An antibody Fv against the bacterial toxin Y4kP

The starting design is an antibody Fv that meets the bacterial toxin Y4kP with loops from both chains, the heavy chain lying against helices and the light chain running along a short strand near the N-terminus.

Target sequence: MRLIWTRRYLRELDAIGVYIAERNPRAAAKVVRAIHQTTARLLSDNPHLGRSGEIEGTRELVVPGLPYIVAYRVTEEQVDIVFVQHAAREWPDDA

Starting design: VH: QVQLVQSGAEVKKPGSSVKVSCRASGGFGDKFALSWVRQAPGQGLEWMGGIYAFLETTHYAQKFQGRVTITADASTSTAYMELSSLRSEDTAVYYCARDLPLDPDSILGFYAAFGYWGQGTLVTVSS VL: AIRMTQSPSSVSASVGDRVTITCRASQSIDDYLAWYQQKPGKAPKLLIYSASTLQSGVPSRFSGSGSGTDFTLTISSLQPEDFATYYCQQDAIVEYTFGPGTKVDIK

Modelled complex:
Amino acid sequence: MRLIWTRRYLRELDAIGVYIAERNPRAAAKVVRAIHQTTARLLSDNPHLGRSGEIEGTRELVVPGLPYIVAYRVTEEQVDIVFVQHAAREWPDDA
Amino acid sequence: QVQLVQSGAEVKKPGSSVKVSCRASGGFGDKFALSWVRQAPGQGLEWMGGIYAFLETTHYAQKFQGRVTITADASTSTAYMELSSLRSEDTAVYYCARDLPLDPDSILGFYAAFGYWGQGTLVTVSS
Amino acid sequence: AIRMTQSPSSVSASVGDRVTITCRASQSIDDYLAWYQQKPGKAPKLLIYSASTLQSGVPSRFSGSGSGTDFTLTISSLQPEDFATYYCQQDAIVEYTFGPGTKVDIK
Repeated sequence: MRLIWTRRYLRELDAIGVYIAERNPRAAAKVVRAIHQTTARLLSDNPHLGRSGEIEGTRELVVPGLPYIVAYRVTEEQVDIVFVQHAAREWPDDA
Repeated sequence: QVQLVQSGAEVKKPGSSVKVSCRASGGFGDKFALSWVRQAPGQGLEWMGGIYAFLETTHYAQKFQGRVTITADASTSTAYMELSSLRSEDTAVYYCARDLPLDPDSILGFYAAFGYWGQGTLVTVSS
Repeated sequence: AIRMTQSPSSVSASVGDRVTITCRASQSIDDYLAWYQQKPGKAPKLLIYSASTLQSGVPSRFSGSGSGTDFTLTISSLQPEDFATYYCQQDAIVEYTFGPGTKVDIK
């Protein structure tokens, strides 16, 4: 299954890395690569692995072993990776 | 100032492969995005694929999926594009292009458009 | 993939003319749009990114505008060195795509 990476996802992934790197640059690299590479592997193999997302028409992948959720959309013959965020940030307490 | 220097022109037979190199004179570092864009004679620009080096991933245009392989060697600051199963319609000038880095604090080397271009490599495929 | 179109395909103009080139995307790309200039035998040169931000070293006679699906490149007073082909390009999604180009020729 072809993956399409959006600018929003890449910008948000970068922001996660920048936040972690302020304290631990090596940890930032590890986390950012893990999010990206795990998302690519899992959703290429099984695009329906994630749960139904909060936004209509999207699905959400909880990145195994990390507190991050990747939102994506499965369309005809491709998977659009829409954004990524920290799992605990906005549910149910997020403003 | 970043300069991208590409390998020289090549003449190839149909069915063969070509590998074009692109060296960054100021170095890549480990945070860069680099793409390959081709232009057939008298035609427009066509993105073939690219690499986000920090993420250790490559992306290919659907048209070239399965025929193109893009790699990079950070230690030599050189990227490569290999196109296989060449046909006459693959005759084109092949450019490497590096994304414009927007923020020096970026982990990915967050990028906008293609700010730096190689001089181009003419690949001629003739039977 | 996002399809990009440009209008006109070519224009004949004189030095000092105002030239306007339009670009349209097949879906919204917000402001993730770049403009390039290419002269014969040369690599493209970035003029504008993020729809309206002028790249360093590009003369102020070049300007870009638009967002969503409709974008414009304007050259306020055409100079002899501006006779070239101009391409738009979306960078909203990774399979980047270019418009077909607009050739600006001397009249």

All structures and outcomes here are computed, and no experiment has confirmed them. Numbering runs sequentially along each chain, not by an antibody scheme. Binder residues are marked heavy-chain or light-chain, and unmarked residues belong to the target.

CDR-H2 covers the helical surface from A29 to Q37 and reaches across to W5. CDR-H3 sits against L10, D14 and G17, with several hydrogen bonds converging on D14. CDR-L3 pairs backbone to backbone with W5 and R7, while light-chain D91 and E95 form salt bridges with R7 and R2, respectively. Each mutant is compared with the reference, the best design so far, which is initially this one.

The first mutant, heavy-chain H59->L/L108->K, ranks far worse. Heavy-chain H59 rests against W5 and hydrogen-bonds to it, while heavy-chain L108 lies against L10 and D14. Leucine cannot make the histidine's side-chain bond, and lysine brings a charge to a partly greasy site. Either could be costly, but the mutant has no reliable placement on the target to examine.

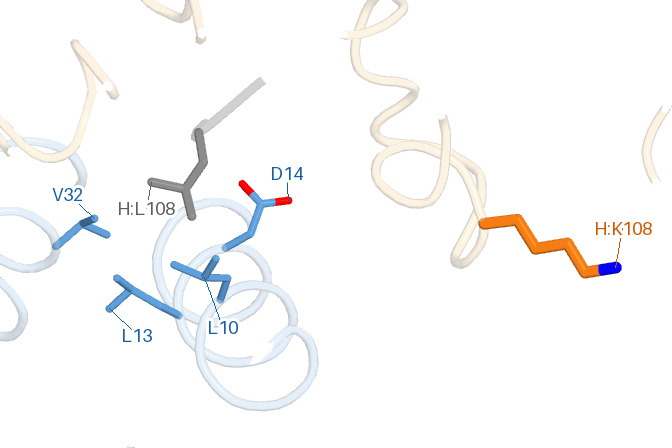
Heavy-chain L108->K, overlaid on the earlier pose near L10, L13, D14 and V32, with the old side chain gray, the new one orange and target residues blue. In every panel, a dashed line is a polar contact in that particular model; the discussion ignores those that don't recur across predictions.

Heavy-chain L55->M/L108->V is predicted to bind much more weakly. In the reference these leucines touch H36 and the L10 patch, respectively. Both replacements are hydrophobic, which suggests that shape matters as well as greasiness at one or both sites. The binding mode becomes uncertain, and the two effects cannot be separated.

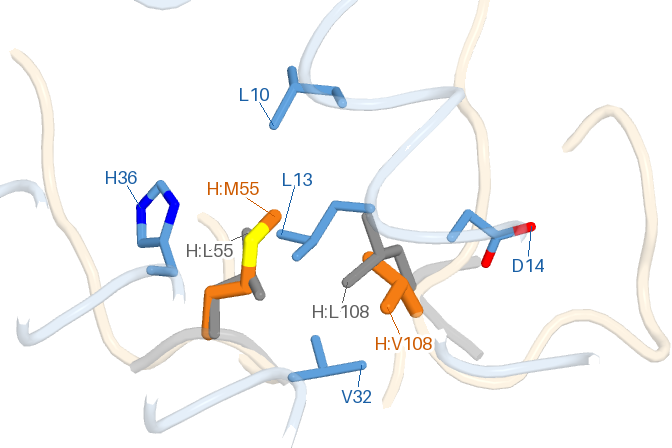
Heavy-chain L55->M/L108->V with target L10, L13, D14, V32 and H36.

With heavy-chain T57->K alone, the design ranks lower. The threonine sits against H36 in CDR-H2, and the lysine mutant cannot be positioned with confidence. A long, positively charged side chain may be a poor match for this spot by H36 and W5.

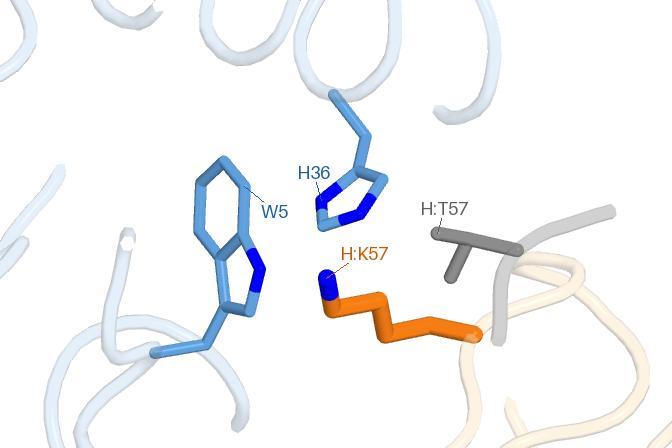
Heavy-chain T57->K beside target W5 and H36.

Pairing heavy-chain L55->V with light-chain Y32->F is computed to be unfavorable. Valine has less reach than the leucine touching H36, and phenylalanine lacks the hydroxyl with which the CDR-L1 tyrosine can hydrogen-bond to R11. No dependable pose emerges to show which loss matters.

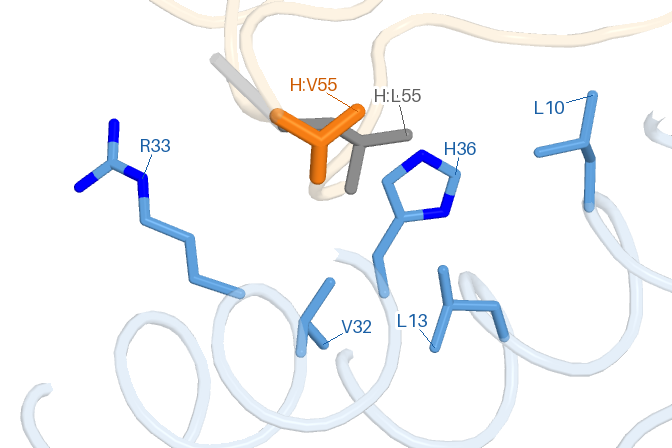
Heavy-chain L55->V among target L10, L13, V32, R33 and H36.

Heavy-chain I107->S ranks far lower. This CDR-H3 isoleucine bonds to D14 through its backbone and lies over G17, where the absence of a side chain leaves room on the helix. Serine could keep the backbone bond, so lost nonpolar bulk is the likelier cause, although the mutant's placement is too uncertain to confirm it.

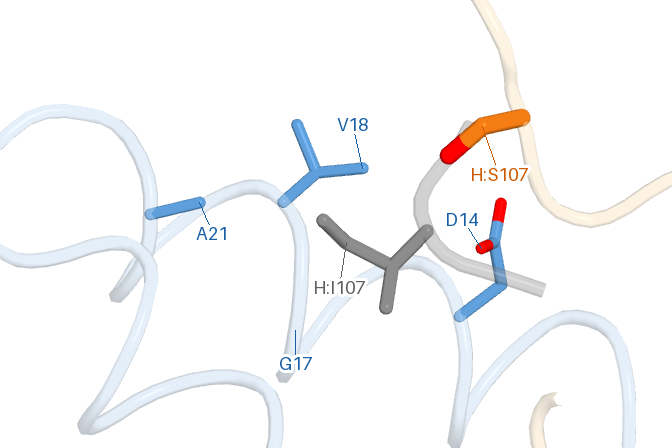
Heavy-chain I107->S, overlaid on the earlier pose near target D14, G17, V18 and A21.

The double swap heavy-chain F54->S/F110->R is predicted to bind far more weakly. Heavy-chain F54 covers A29, V32 and R33, and heavy-chain F110 touches L10. Trading both rings for polar side chains presumably strips away hydrophobic contact, but the complex is poorly defined and neither swap can be blamed alone.

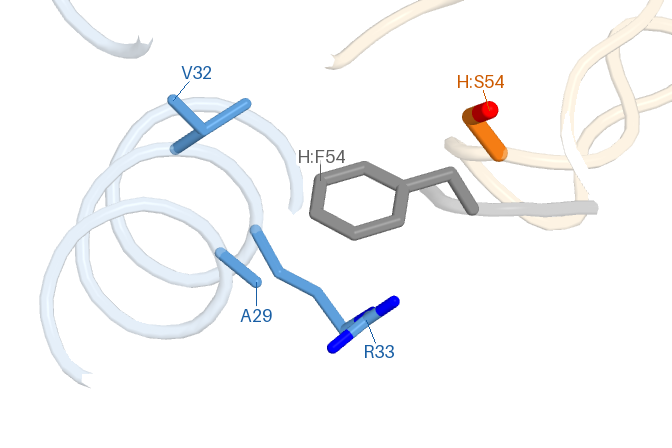
Heavy-chain F54->S next to target A29, V32 and R33.

Next comes heavy-chain L108->F, which ranks much worse. The leucine fits against L10 and D14 while its backbone bonds to D14, and no trustworthy arrangement is found with the ring in its place. Since this swap stands alone and stays hydrophobic, I infer that the site is particular about size and shape.

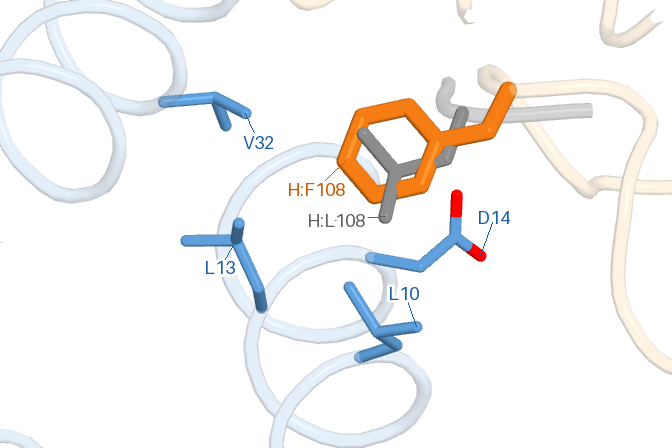
Heavy-chain L108->F amid target L10, L13, D14 and V32.

Heavy-chain S106->R/Y111->N is computed to be unfavorable. Heavy-chain S106 hydrogen-bonds to D14, and the backbone of heavy-chain Y111 bonds to R7. Arginine might in principle pair with D14, but it is far longer than serine, and losing the tyrosine ring could reshape the loop. The uncertain pose settles neither possibility.

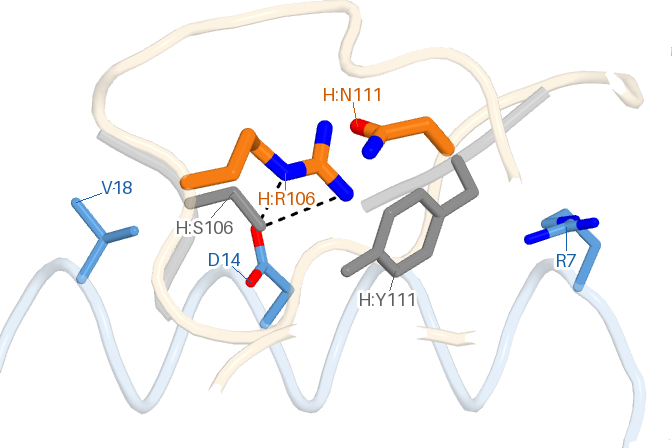
Heavy-chain S106->R/Y111->N with target R7, D14 and V18.

Combining heavy-chain S106->R with light-chain Y32->W ranks worse. Tryptophan puts a larger ring where the tyrosine lies against R7 and R11, and the binding mode is again unresolved. The arginine is common to this mutant and the previous one, which casts suspicion on it without isolating it.

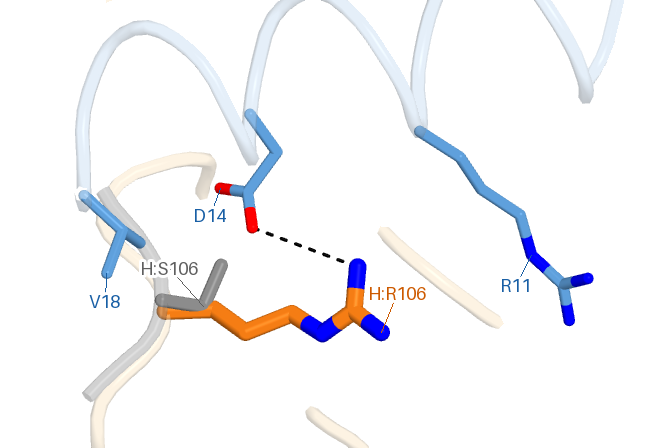
Heavy-chain S106->R near target R11, D14 and V18.

For heavy-chain L55->Q, the prediction is much weaker binding. Glutamine is close to leucine in size but polar, and the fit against H36 gives way to an ill-defined complex. Together with the methionine and valine mutants, this suggests that the site favors leucine's particular nonpolar shape.

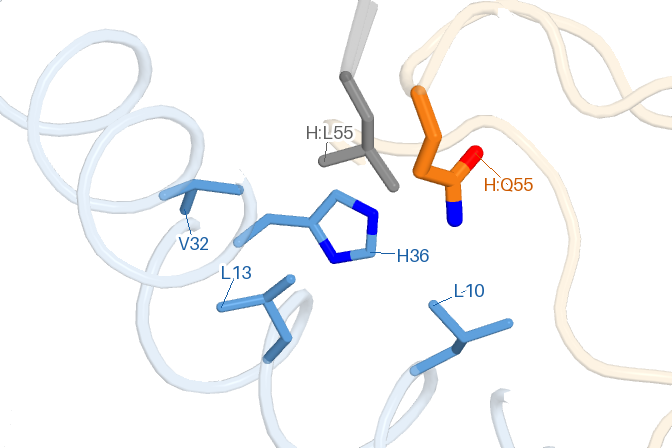
Heavy-chain L55->Q facing target L10, L13, V32 and H36.

Heavy-chain T57->Q/D99->E is predicted to bind more tightly and becomes the reference. Where threonine touched H36, glutamine lies against W5 and hydrogen-bonds to it, offering reach without lysine's charge. The aspartate in CDR-H3 had no steady target contact, but glutamate, one methylene longer, forms a salt bridge with R7. Light-chain Y96 also gains a hydrogen bond to R7.

In exchange, heavy-chain E56 loses its salt bridge to R33, heavy-chain L55 its backbone bond to Q37, and heavy-chain H59 its packing against W5. The new contacts apparently outweigh these losses, though the credit belongs to the pair of swaps.

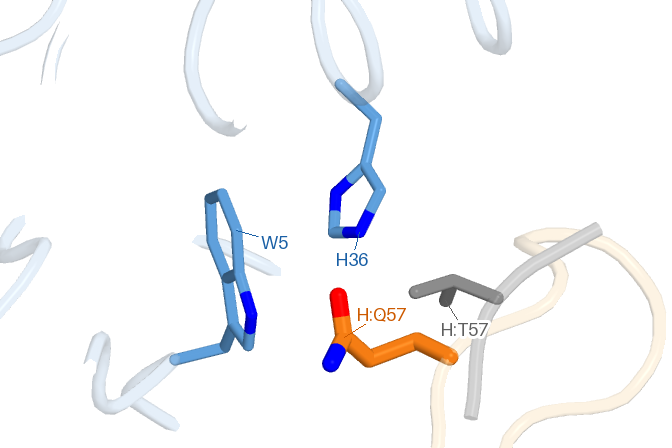
Heavy-chain T57->Q with target W5 and H36.

On that background, light-chain Y32->R/Y96->W ranks far lower. The arginine replaces a ring lying against R7 and R11 with a positive charge close to both, which probably repels them. The tryptophan touches R7 but loses the tyrosine's hydrogen bond. Heavy-chain L108 and Y111 also lose contact with L10 and R11, respectively, although heavy-chain H59 returns to W5.

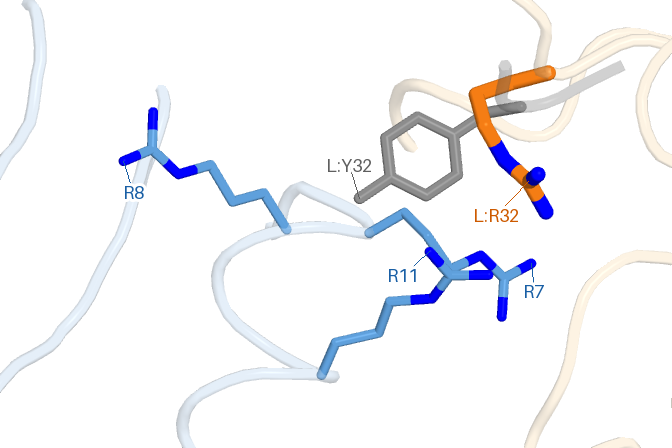
Light-chain Y32->R beside target R7, R8 and R11.

Heavy-chain F54->A/I107->Y ranks worse than the reference. The tyrosine keeps the isoleucine's contacts with D14, G17, V18 and V32, extends to A21 and A28, and bonds to the A29 backbone. The alanine keeps its backbone bond to R33 but gives up the ring's cover of A29, V32 and R33. Heavy-chain Q57 leaves W5 and heavy-chain Y52 leaves L10, while heavy-chain L55 and E56 recover their bonds to Q37 and R33. The tyrosine's wider footprint may not repay the losses, but it is never tested alone.

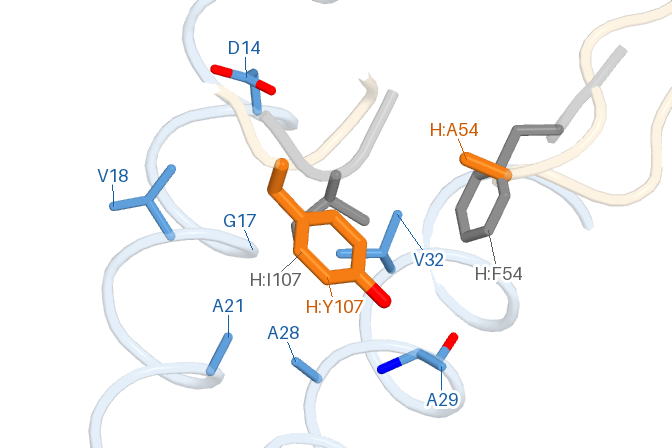
Heavy-chain I107->Y/F54->A against target D14, G17, V18, A21, A28, A29 and V32.

Light-chain V94->T is computed to be favorable and is carried forward. In the reference this CDR-L3 valine rests against I4, whereas the similarly shaped threonine only grazes I4 and W5. Next door, light-chain E95 regains a salt bridge with R2. A more polar residue may help the loop settle along the strand, but its own contacts do not explain the gain.

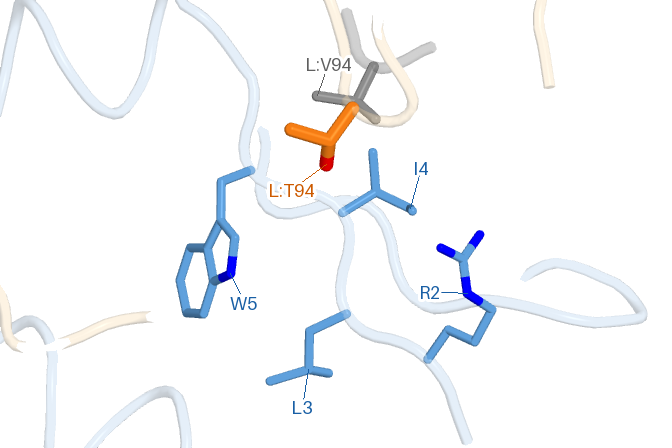
Light-chain V94->T alongside target R2, L3, I4 and W5.

Heavy-chain F110->T with light-chain I93->N ranks higher, and both swaps are kept. Threonine touches D14 where phenylalanine touched L10, and asparagine retains the isoleucine's contact with I4 but not T6. Heavy-chain L108 now reaches L13 and V32, and light-chain D91 regains its salt bridge with R7. Meanwhile heavy-chain F54 and I107 lose V32, and heavy-chain L55 loses L13. Removing the ring may let CDR-H3 seat differently, though either swap could be responsible.

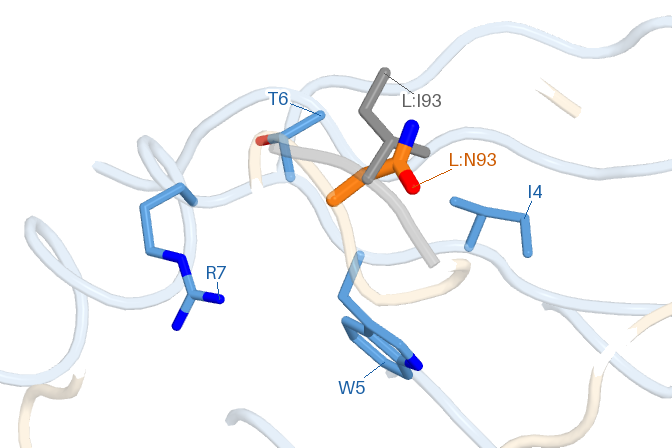
Light-chain I93->N with target I4, W5, T6 and R7.

This is the best design of the run, and it ranks far better than the start, with a confidently predicted interface. It carries heavy-chain T57->Q/D99->E/F110->T and light-chain I93->N/V94->T.

Final design: VH: QVQLVQSGAEVKKPGSSVKVSCRASGGFGDKFALSWVRQAPGQGLEWMGGIYAFLEQTHYAQKFQGRVTITADASTSTAYMELSSLRSEDTAVYYCARELPLDPDSILGTYAAFGYWGQGTLVTVSS VL: AIRMTQSPSSVSASVGDRVTITCRASQSIDDYLAWYQQKPGKAPKLLIYSASTLQSGVPSRFSGSGSGTDFTLTISSLQPEDFATYYCQQDANTEYTFGPGTKVDIK

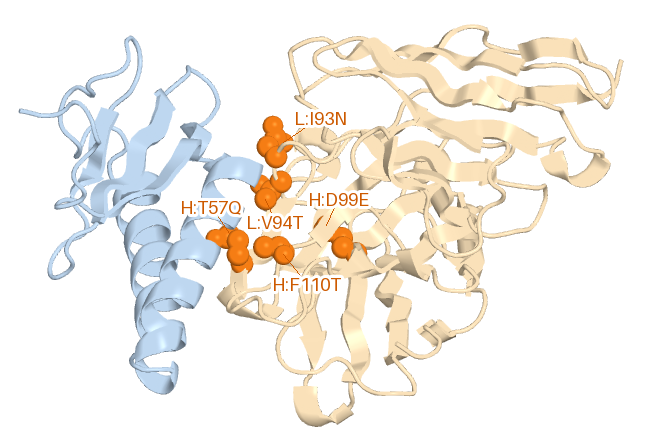
The whole final complex, with the target pale blue, the binder pale orange and side chains that differ from the start as orange spheres.

On the helices, the predictions favor well-fitted nonpolar side chains: heavy-chain L55 at H36, heavy-chain I107 over G17, V18 and A28, and heavy-chain L108 against L13 and V32. Polar swaps at heavy-chain 55 or 107 and a ring at heavy-chain 108 each rank far lower on their own. Heavy-chain F54 also looks worth keeping, though it is changed only in pairs. D14 is met by CDR-H3 backbone bonds and the small hydroxyl side chain of heavy-chain S106, with heavy-chain T110 alongside.

Around R7 and R11, the favored partners are acids and tyrosines: heavy-chain E99 and light-chain D91 for salt bridges, light-chain Y96 for a hydrogen bond, and light-chain Y32 for packing. Along the strand, the best model has light-chain E95 paired with R2, polar light-chain N93 against I4, light-chain T94 bonded to the W5 backbone, and neutral heavy-chain Q57 between W5 and H36. Added positive charge is best avoided, since every mutant introducing lysine or arginine ranks lower, even beside D14, although only heavy-chain T57->K tests this in isolation.